Tuning a nanobody against a helical Pseudomonas secretion protein

The target's only tyrosine sits at one end of the binding site, a helical surface that also carries glutamates, histidines and small hydrophobic side chains. The target is a type III secretion protein from Pseudomonas, possibly just one domain of it, and the binder is a 120-residue nanobody. All structures and binding changes here come from a computational model judging predicted interfaces, not from measurement.

Target sequence: MPLTALAQIKQRRLQRAEREARNQLALLQAAEQAEAKAVDAHLAFQRGSREEQQRLFAAHVGQLIDCRALEHWRRQVSLLGEREASLHGQVVACTEALARRYTAHQQAQAQLAQTRQKRDSFVQLRDEAHQRATRLAECRQELELEEHCLHGGLQP

Starting nanobody: QVQLQESGGGLVQPGGSLRLSCAASGSISSMYRLGWYRQDPGKGRELVALIYSGGSTLYAGSVKGRFTISRDNAKNTVYLEMSSLKPEDTAVYYCNALRRLSSGLSEFFWGQGTQVTVSS

Folding the sequences together gives this model.
Amino acid sequence: MPLTALAQIKQRRLQRAEREARNQLALLQAAEQAEAKAVDAHLAFQRGSREEQQRLFAAHVGQLIDCRALEHWRRQVSLLGEREASLHGQVVACTEALARRYTAHQQAQAQLAQTRQKRDSFVQLRDEAHQRATRLAECRQELELEEHCLHGGLQP
Amino acid sequence: QVQLQESGGGLVQPGGSLRLSCAASGSISSMYRLGWYRQDPGKGRELVALIYSGGSTLYAGSVKGRFTISRDNAKNTVYLEMSSLKPEDTAVYYCNALRRLSSGLSEFFWGQGTQVTVSS
Repeated sequence: MPLTALAQIKQRRLQRAEREARNQLALLQAAEQAEAKAVDAHLAFQRGSREEQQRLFAAHVGQLIDCRALEHWRRQVSLLGEREASLHGQVVACTEALARRYTAHQQAQAQLAQTRQKRDSFVQLRDEAHQRATRLAECRQELELEEHCLHGGLQP
Repeated sequence: QVQLQESGGGLVQPGGSLRLSCAASGSISSMYRLGWYRQDPGKGRELVALIYSGGSTLYAGSVKGRFTISRDNAKNTVYLEMSSLKPEDTAVYYCNALRRLSSGLSEFFWGQGTQVTVSS
């Protein structure tokens, strides 16, 4: 296989690894944004839920017990708990997905580094072989010219 | 840039306790989130506990009530206090830190892991 064709193959492989690394970085960044949104929503809800439960409790202090009001209060507290559990689940899921994306990103970076090193090593060896061949051809041509001149100069 | 080093892992009997430490080479007070993950061989990393810059904590359901995450910003150290350990808690435990940059990007830092084995 010609060295030029092999060099083009190595360059195309490097370009594919570069694209994959960019793709994995974009996926990692999207997962970071998703996790941050889930965390912000969960923390904000915890603060608001704590305040709302305190407000609901204070509204019942000193009140005569009404079965309808008590059932409404219990239902409101239960809904707050269900919403928090949902947000907690989202944080866990996003956090685990982010860890997976970080691992994939690191793998893509390692593959890119390996592919670049292989291309660079090939190019260096190719250039060294070319330089040796060029020097040998120049030396051979100089010796042929010197022999030609010496023999021609000896001939009348 | 920030290096994390876990310590405190080991072999413990069921019902026992361990305290994991994670020392950071830089300030942890600027971190958005610090945490612990764990990993069984051949599986992905599972969230164990998180502590946020505001002090809020979050635990996986399987460890809630048994594990406590805390931080000491002066010592640049994150802790995981584990009690009532079960054989299913056996894993390599990894410390994690996440820093938000002003650009909106995040930097992740992972430790090398410390083995925790719960076996009778």

Residues are numbered sequentially along each chain, with no antibody scheme. Each mutant is made from, and compared with, the best design so far, the incumbent.

Leu98His changes a CDR3 residue that only grazes the target's own, identically numbered Leu98. The mutant is a better predicted binder and becomes the incumbent. The histidine makes the same marginal contact, while the binder's Leu47 gains packing against target Glu96. Any benefit is probably indirect.

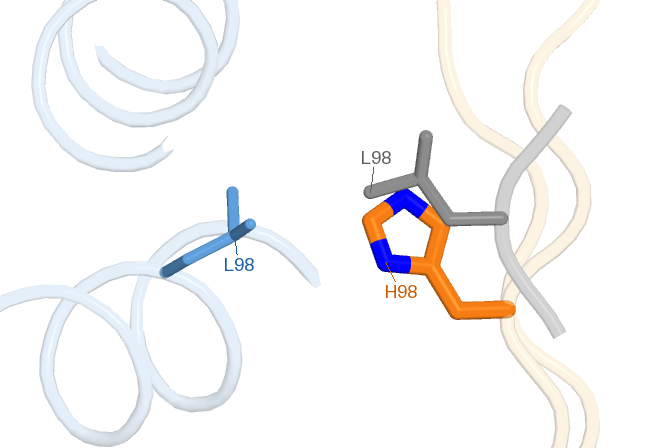
Leu98His beside target Leu98, with the old side chain gray, the new one orange and target residues blue. The close-ups each come from a single predicted structure, whose polar contacts are dashed; the text counts only contacts that most of the models share.

Phe108Gly removes a CDR3 ring that rests on target Leu98 and Tyr102. Predicted affinity is lower, so the phenylalanine stays. The model cannot place this mutant with confidence. Glycine presumably leaves that hydrophobic surface uncovered and loosens the loop.

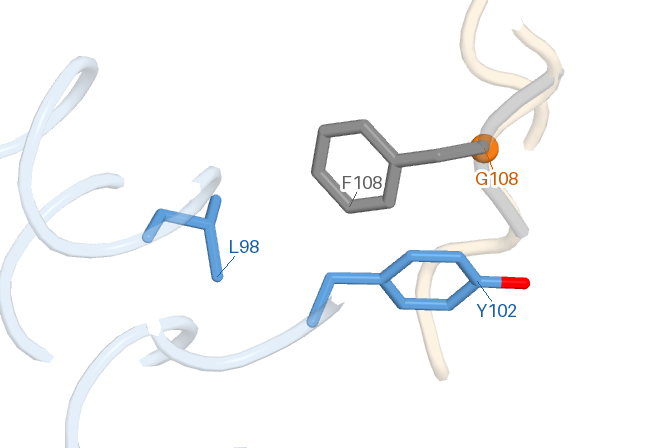
Phe108Gly laid onto the incumbent's pose, with target Leu98 and Tyr102.

Gly54Asn adds a side chain at a CDR2 position with no consistent target contact. Predicted affinity comes out higher, and the substitution is carried forward. The asparagine has no consistent contact either, so the interface does not explain the gain.

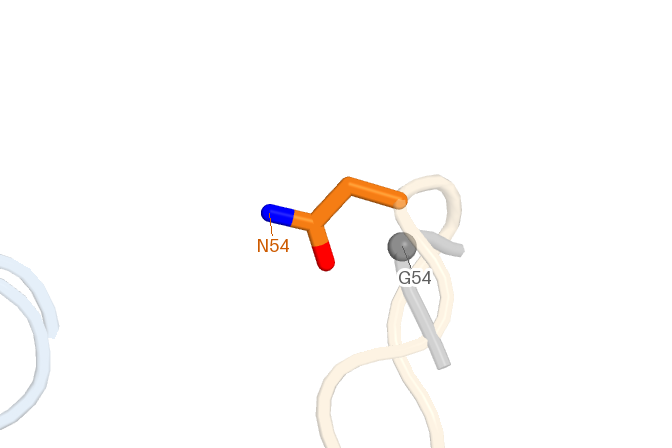
Gly54Asn, with no target residue close enough to draw.

Leu58Tyr enlarges a CDR2 residue that lies against target His88 and Val91. This is a far better predicted binder, and it takes over as incumbent. The tyrosine keeps both contacts and reaches target His42, which it packs against and hydrogen bonds to. Elsewhere, the binder's Tyr32 and Tyr52 engage target Glu35 and its Tyr37 meets Ala99, while its Leu105 stops packing on Gln29. The broad ring probably bridges the two helical stretches better than leucine can, settling the rest of the interface.

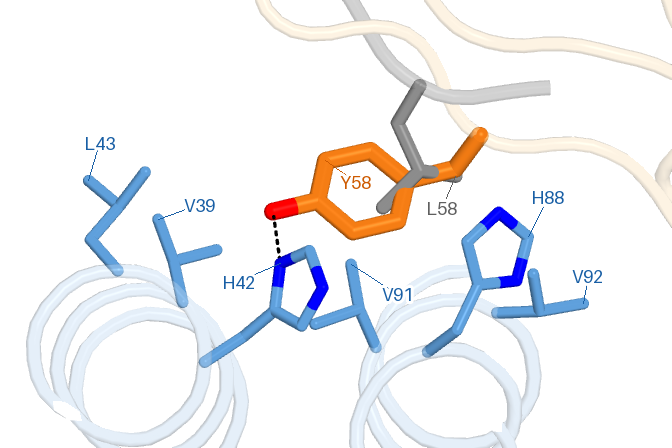
Leu58Tyr among target Val39, His42, Leu43, His88, Val91 and Val92.

Tyr58Phe takes the hydroxyl off that ring, which touches target His42, His88 and Val91 and hydrogen bonds to the first. Predicted affinity is essentially unchanged, and the tyrosine remains. Phenylalanine packs against all three residues without the hydrogen bond, suggesting that the ring supplies most of the benefit.

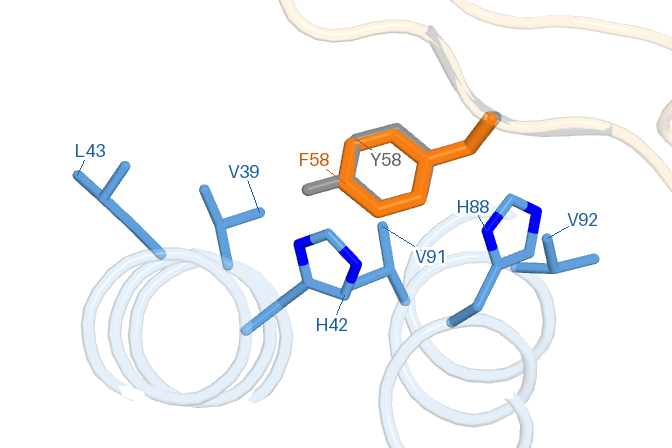
Tyr58Phe with target His42, His88, Val91 and their neighbors.

Phe108Leu puts a smaller hydrophobic side chain where the incumbent's ring covers target Leu98, Ala99 and Tyr102. The result is a much poorer predicted binder, and it is set aside. Leucine reaches only Tyr102, through packing and a backbone hydrogen bond. The binder's His98 gains a hydrogen bond to target Glu32, but its Tyr32 loses hold of Glu35. Greasiness alone seems insufficient for a patch this wide.

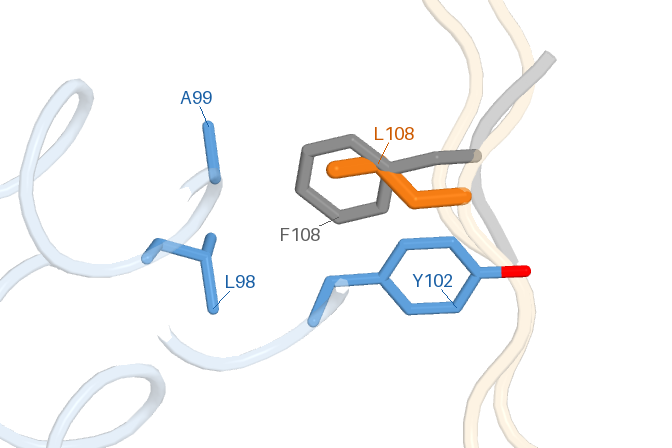
Phe108Leu against target Leu98, Ala99 and Tyr102.

Arg33Leu replaces a CDR1 residue that forms a salt bridge with target Glu35 and packs on Thr95. Predicted affinity is far lower, so the arginine is kept. Leucine only brushes those two residues, and the pose shifts. The binder's Tyr52 loses its hydrogen bonds to Glu35 and Thr95, and its Leu47 loses the backbone bond to Glu96. New contacts, including one from binder His98 to Glu35, do not compensate. A short, neutral side chain cannot pair with the carboxylate, and that pairing probably positions its neighbors too.

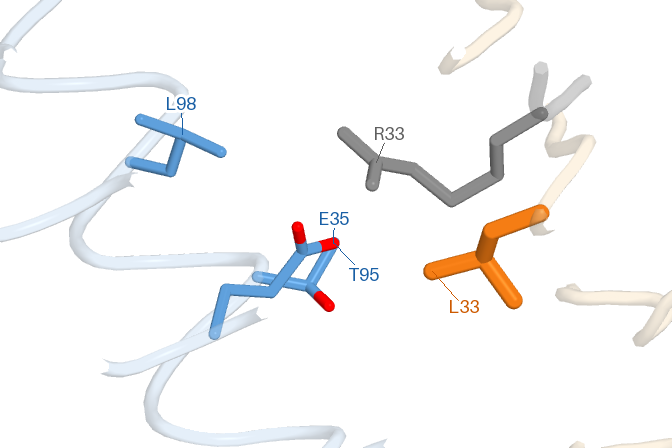
Arg33Leu facing target Glu35, Thr95 and Leu98.

Ser106Val alters a CDR3 residue that hydrogen bonds to target Glu32 through both side chain and backbone. Much lower predicted affinity leaves the incumbent in place. The pose moves, with valine packing on target Leu28 and making a backbone hydrogen bond to His105. The binder's Tyr32 switches from Glu35 to Glu32, and its Arg33 comes off Thr95. Valine has no hydroxyl to offer the glutamate, which likely frees the loop to settle somewhere less favorable.

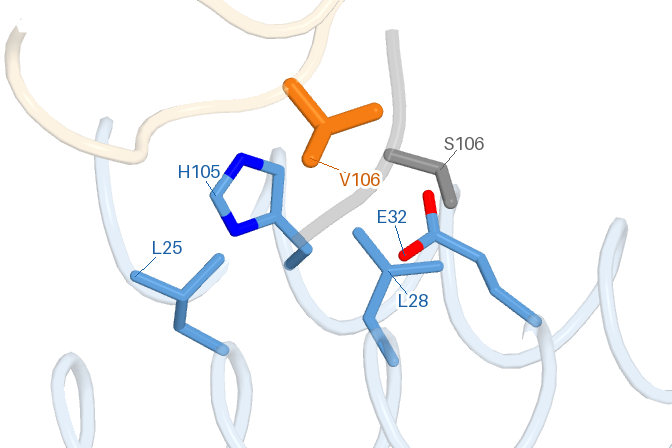
Ser106Val with the old binder laid onto the new pose, showing target Leu25, Leu28, Glu32 and His105.

Gly104Ala adds a methyl group to a CDR3 residue that only skims target Glu32. The mutant is a far poorer predicted binder and is dropped. No reliable pose emerges. So faint a contact explains little, but glycine allows backbone angles that alanine disfavors, and the loop may need them.

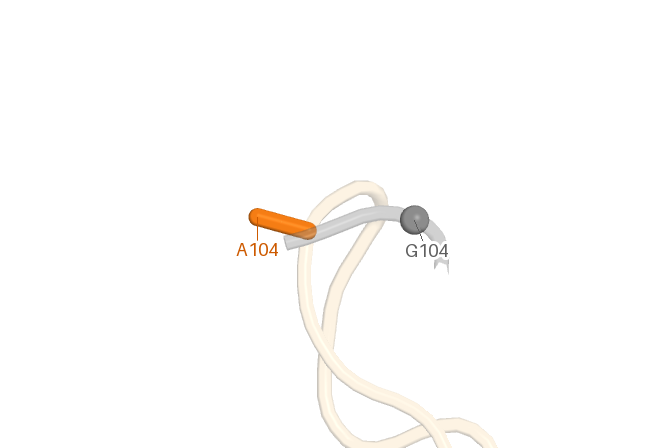
Gly104Ala laid onto the incumbent's pose, with no target residue near enough to draw.

Leu105Ala trims the next residue, which lightly touches target Gln29 and Glu32. Predicted affinity ends up far lower, and the leucine stays. Alanine has no lasting contact and the pose shifts. The binder's Leu50 picks up target Val39, but its Tyr32 leaves Glu35 and its Arg33 leaves Thr95. The leucine's own contacts seem too slight to account for this, so it may help shape CDR3.

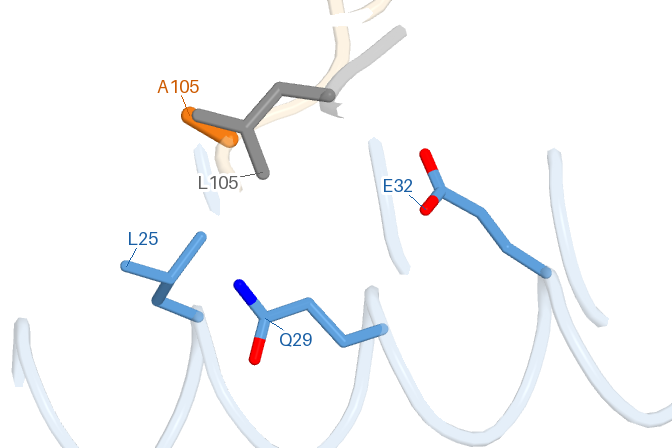
Leu105Ala near target Leu25, Gln29 and Glu32.

Phe108Ile tries a beta-branched side chain in place of the ring on target Leu98, Ala99 and Tyr102. This makes a much poorer predicted binder, so the incumbent stands. The model finds no dependable placement. Taken with glycine and leucine, the result suggests that the position needs a large, flat side chain.

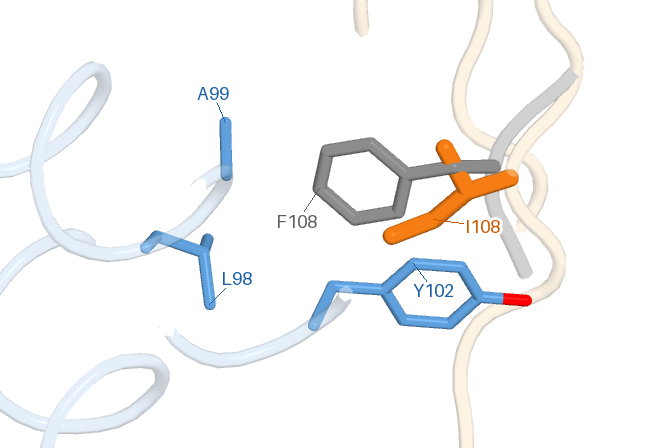
Phe108Ile laid onto the incumbent's pose, with target Leu98, Ala99 and Tyr102.

Tyr58Asp puts a short acid in place of the ring that contacts target His42, His88 and Val91. Predicted affinity is far lower, and the substitution is discarded. The pose is too uncertain to read contacts from. Aspartate might look like a partner for histidines, but it probably cannot span them, and its charge is ill suited to the neighboring valine.

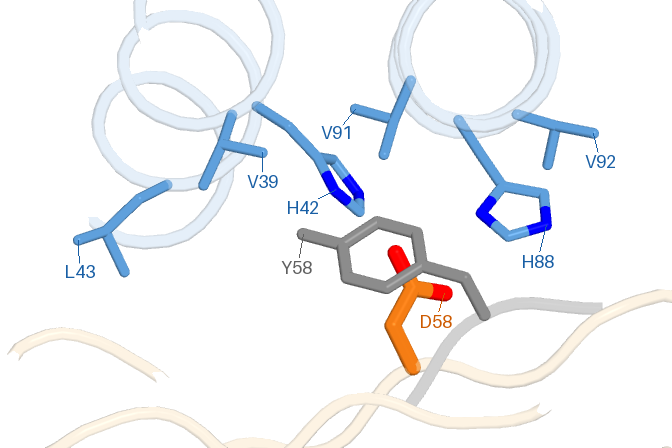
Tyr58Asp with target His42, His88, Val91 and nearby residues.

Tyr32Trp enlarges a CDR1 residue that packs against target Glu35 and hydrogen bonds to it. The mutant is a much poorer predicted binder and is not kept. Tryptophan makes only glancing contact with Glu35. The binder's Tyr52 now packs on that glutamate, and its Tyr59 loses a backbone hydrogen bond to target His88. The bulkier indole apparently cannot present a donor where the tyrosine hydroxyl sits.

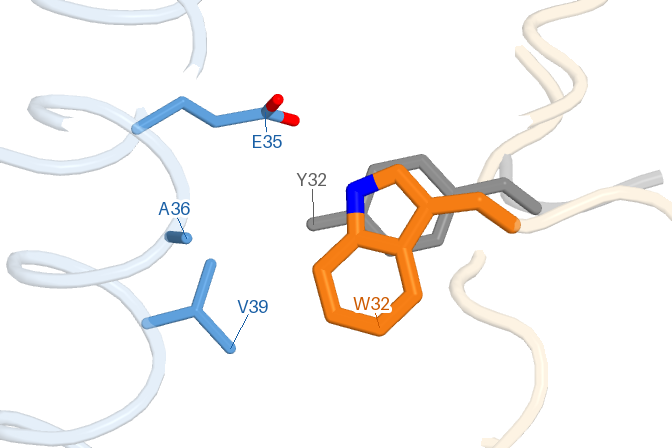
Tyr32Trp beside target Glu35, Ala36 and Val39.

Tyr58Ala cuts the side chain lying on target His42, His88 and Val91 back to a methyl. With predicted affinity far lower, the tyrosine again stays. The model gives no trustworthy pose. Alanine adds no charge, so losing the ring appears to be enough to undermine the interface.

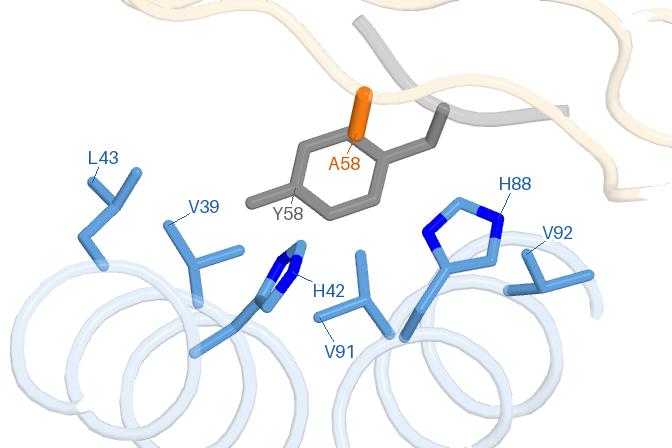
Tyr58Ala with target His42, His88, Val91 and the surrounding residues.

Asn54Gln adds one methylene to a CDR2 residue that, in the incumbent, just grazes target Leu43. It yields a far poorer predicted binder, and asparagine is retained. Glutamine makes no consistent contact, and the pose shifts. The binder's Tyr58 gains Leu43, while its Tyr32 loses Glu35 and its Arg33 loses Thr95. Direct contacts do not explain why asparagine beats both glycine and glutamine, though a local backbone preference could.

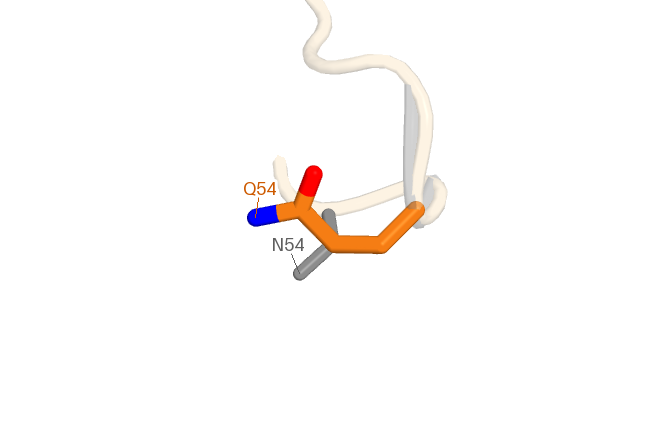
Asn54Gln with the old binder laid onto the new pose and no target residue close enough to draw.

The best design overall carries Leu98His, Gly54Asn and Leu58Tyr. It is a far better predicted binder than the starting nanobody, and its interface is modelled with confidence.

Final nanobody: QVQLQESGGGLVQPGGSLRLSCAASGSISSMYRLGWYRQDPGKGRELVALIYSNGSTYYAGSVKGRFTISRDNAKNTVYLEMSSLKPEDTAVYYCNAHRRLSSGLSEFFWGQGTQVTVSS

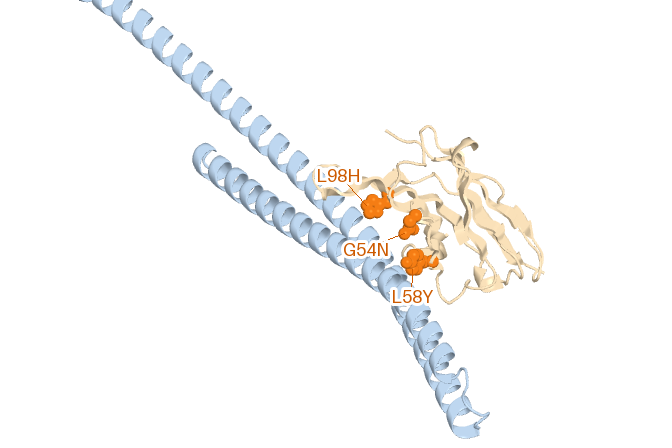
The final complex, with the target pale blue, the binder pale orange and the side chains that differ from the start as orange spheres.

For this target, the predictions favor two aromatic anchors with a polar cluster between them. Binder position 58 wants a ring, tyrosine or phenylalanine, across target His42, His88 and Val91. Binder position 108 wants phenylalanine over target Leu98, Ala99 and Tyr102. In between, target Glu35 is best served by the binder's Arg33 salt bridge and hydrogen bonds from Tyr32 and Tyr52, while target Glu32 pairs with binder Ser106. The binder's Tyr37, Leu47, Leu50 and Tyr59 add contacts along the target helix from His88 to Ala99, although none of them is varied here.

The predictions disfavor smaller or non-aromatic side chains at either anchor, hydrophobic replacements for Arg33 or Ser106, and tryptophan at binder position 32. They also favor keeping the binder's Asn54, His98, Gly104 and Leu105, which hardly touch the target but may hold the loops in the shape the interface needs.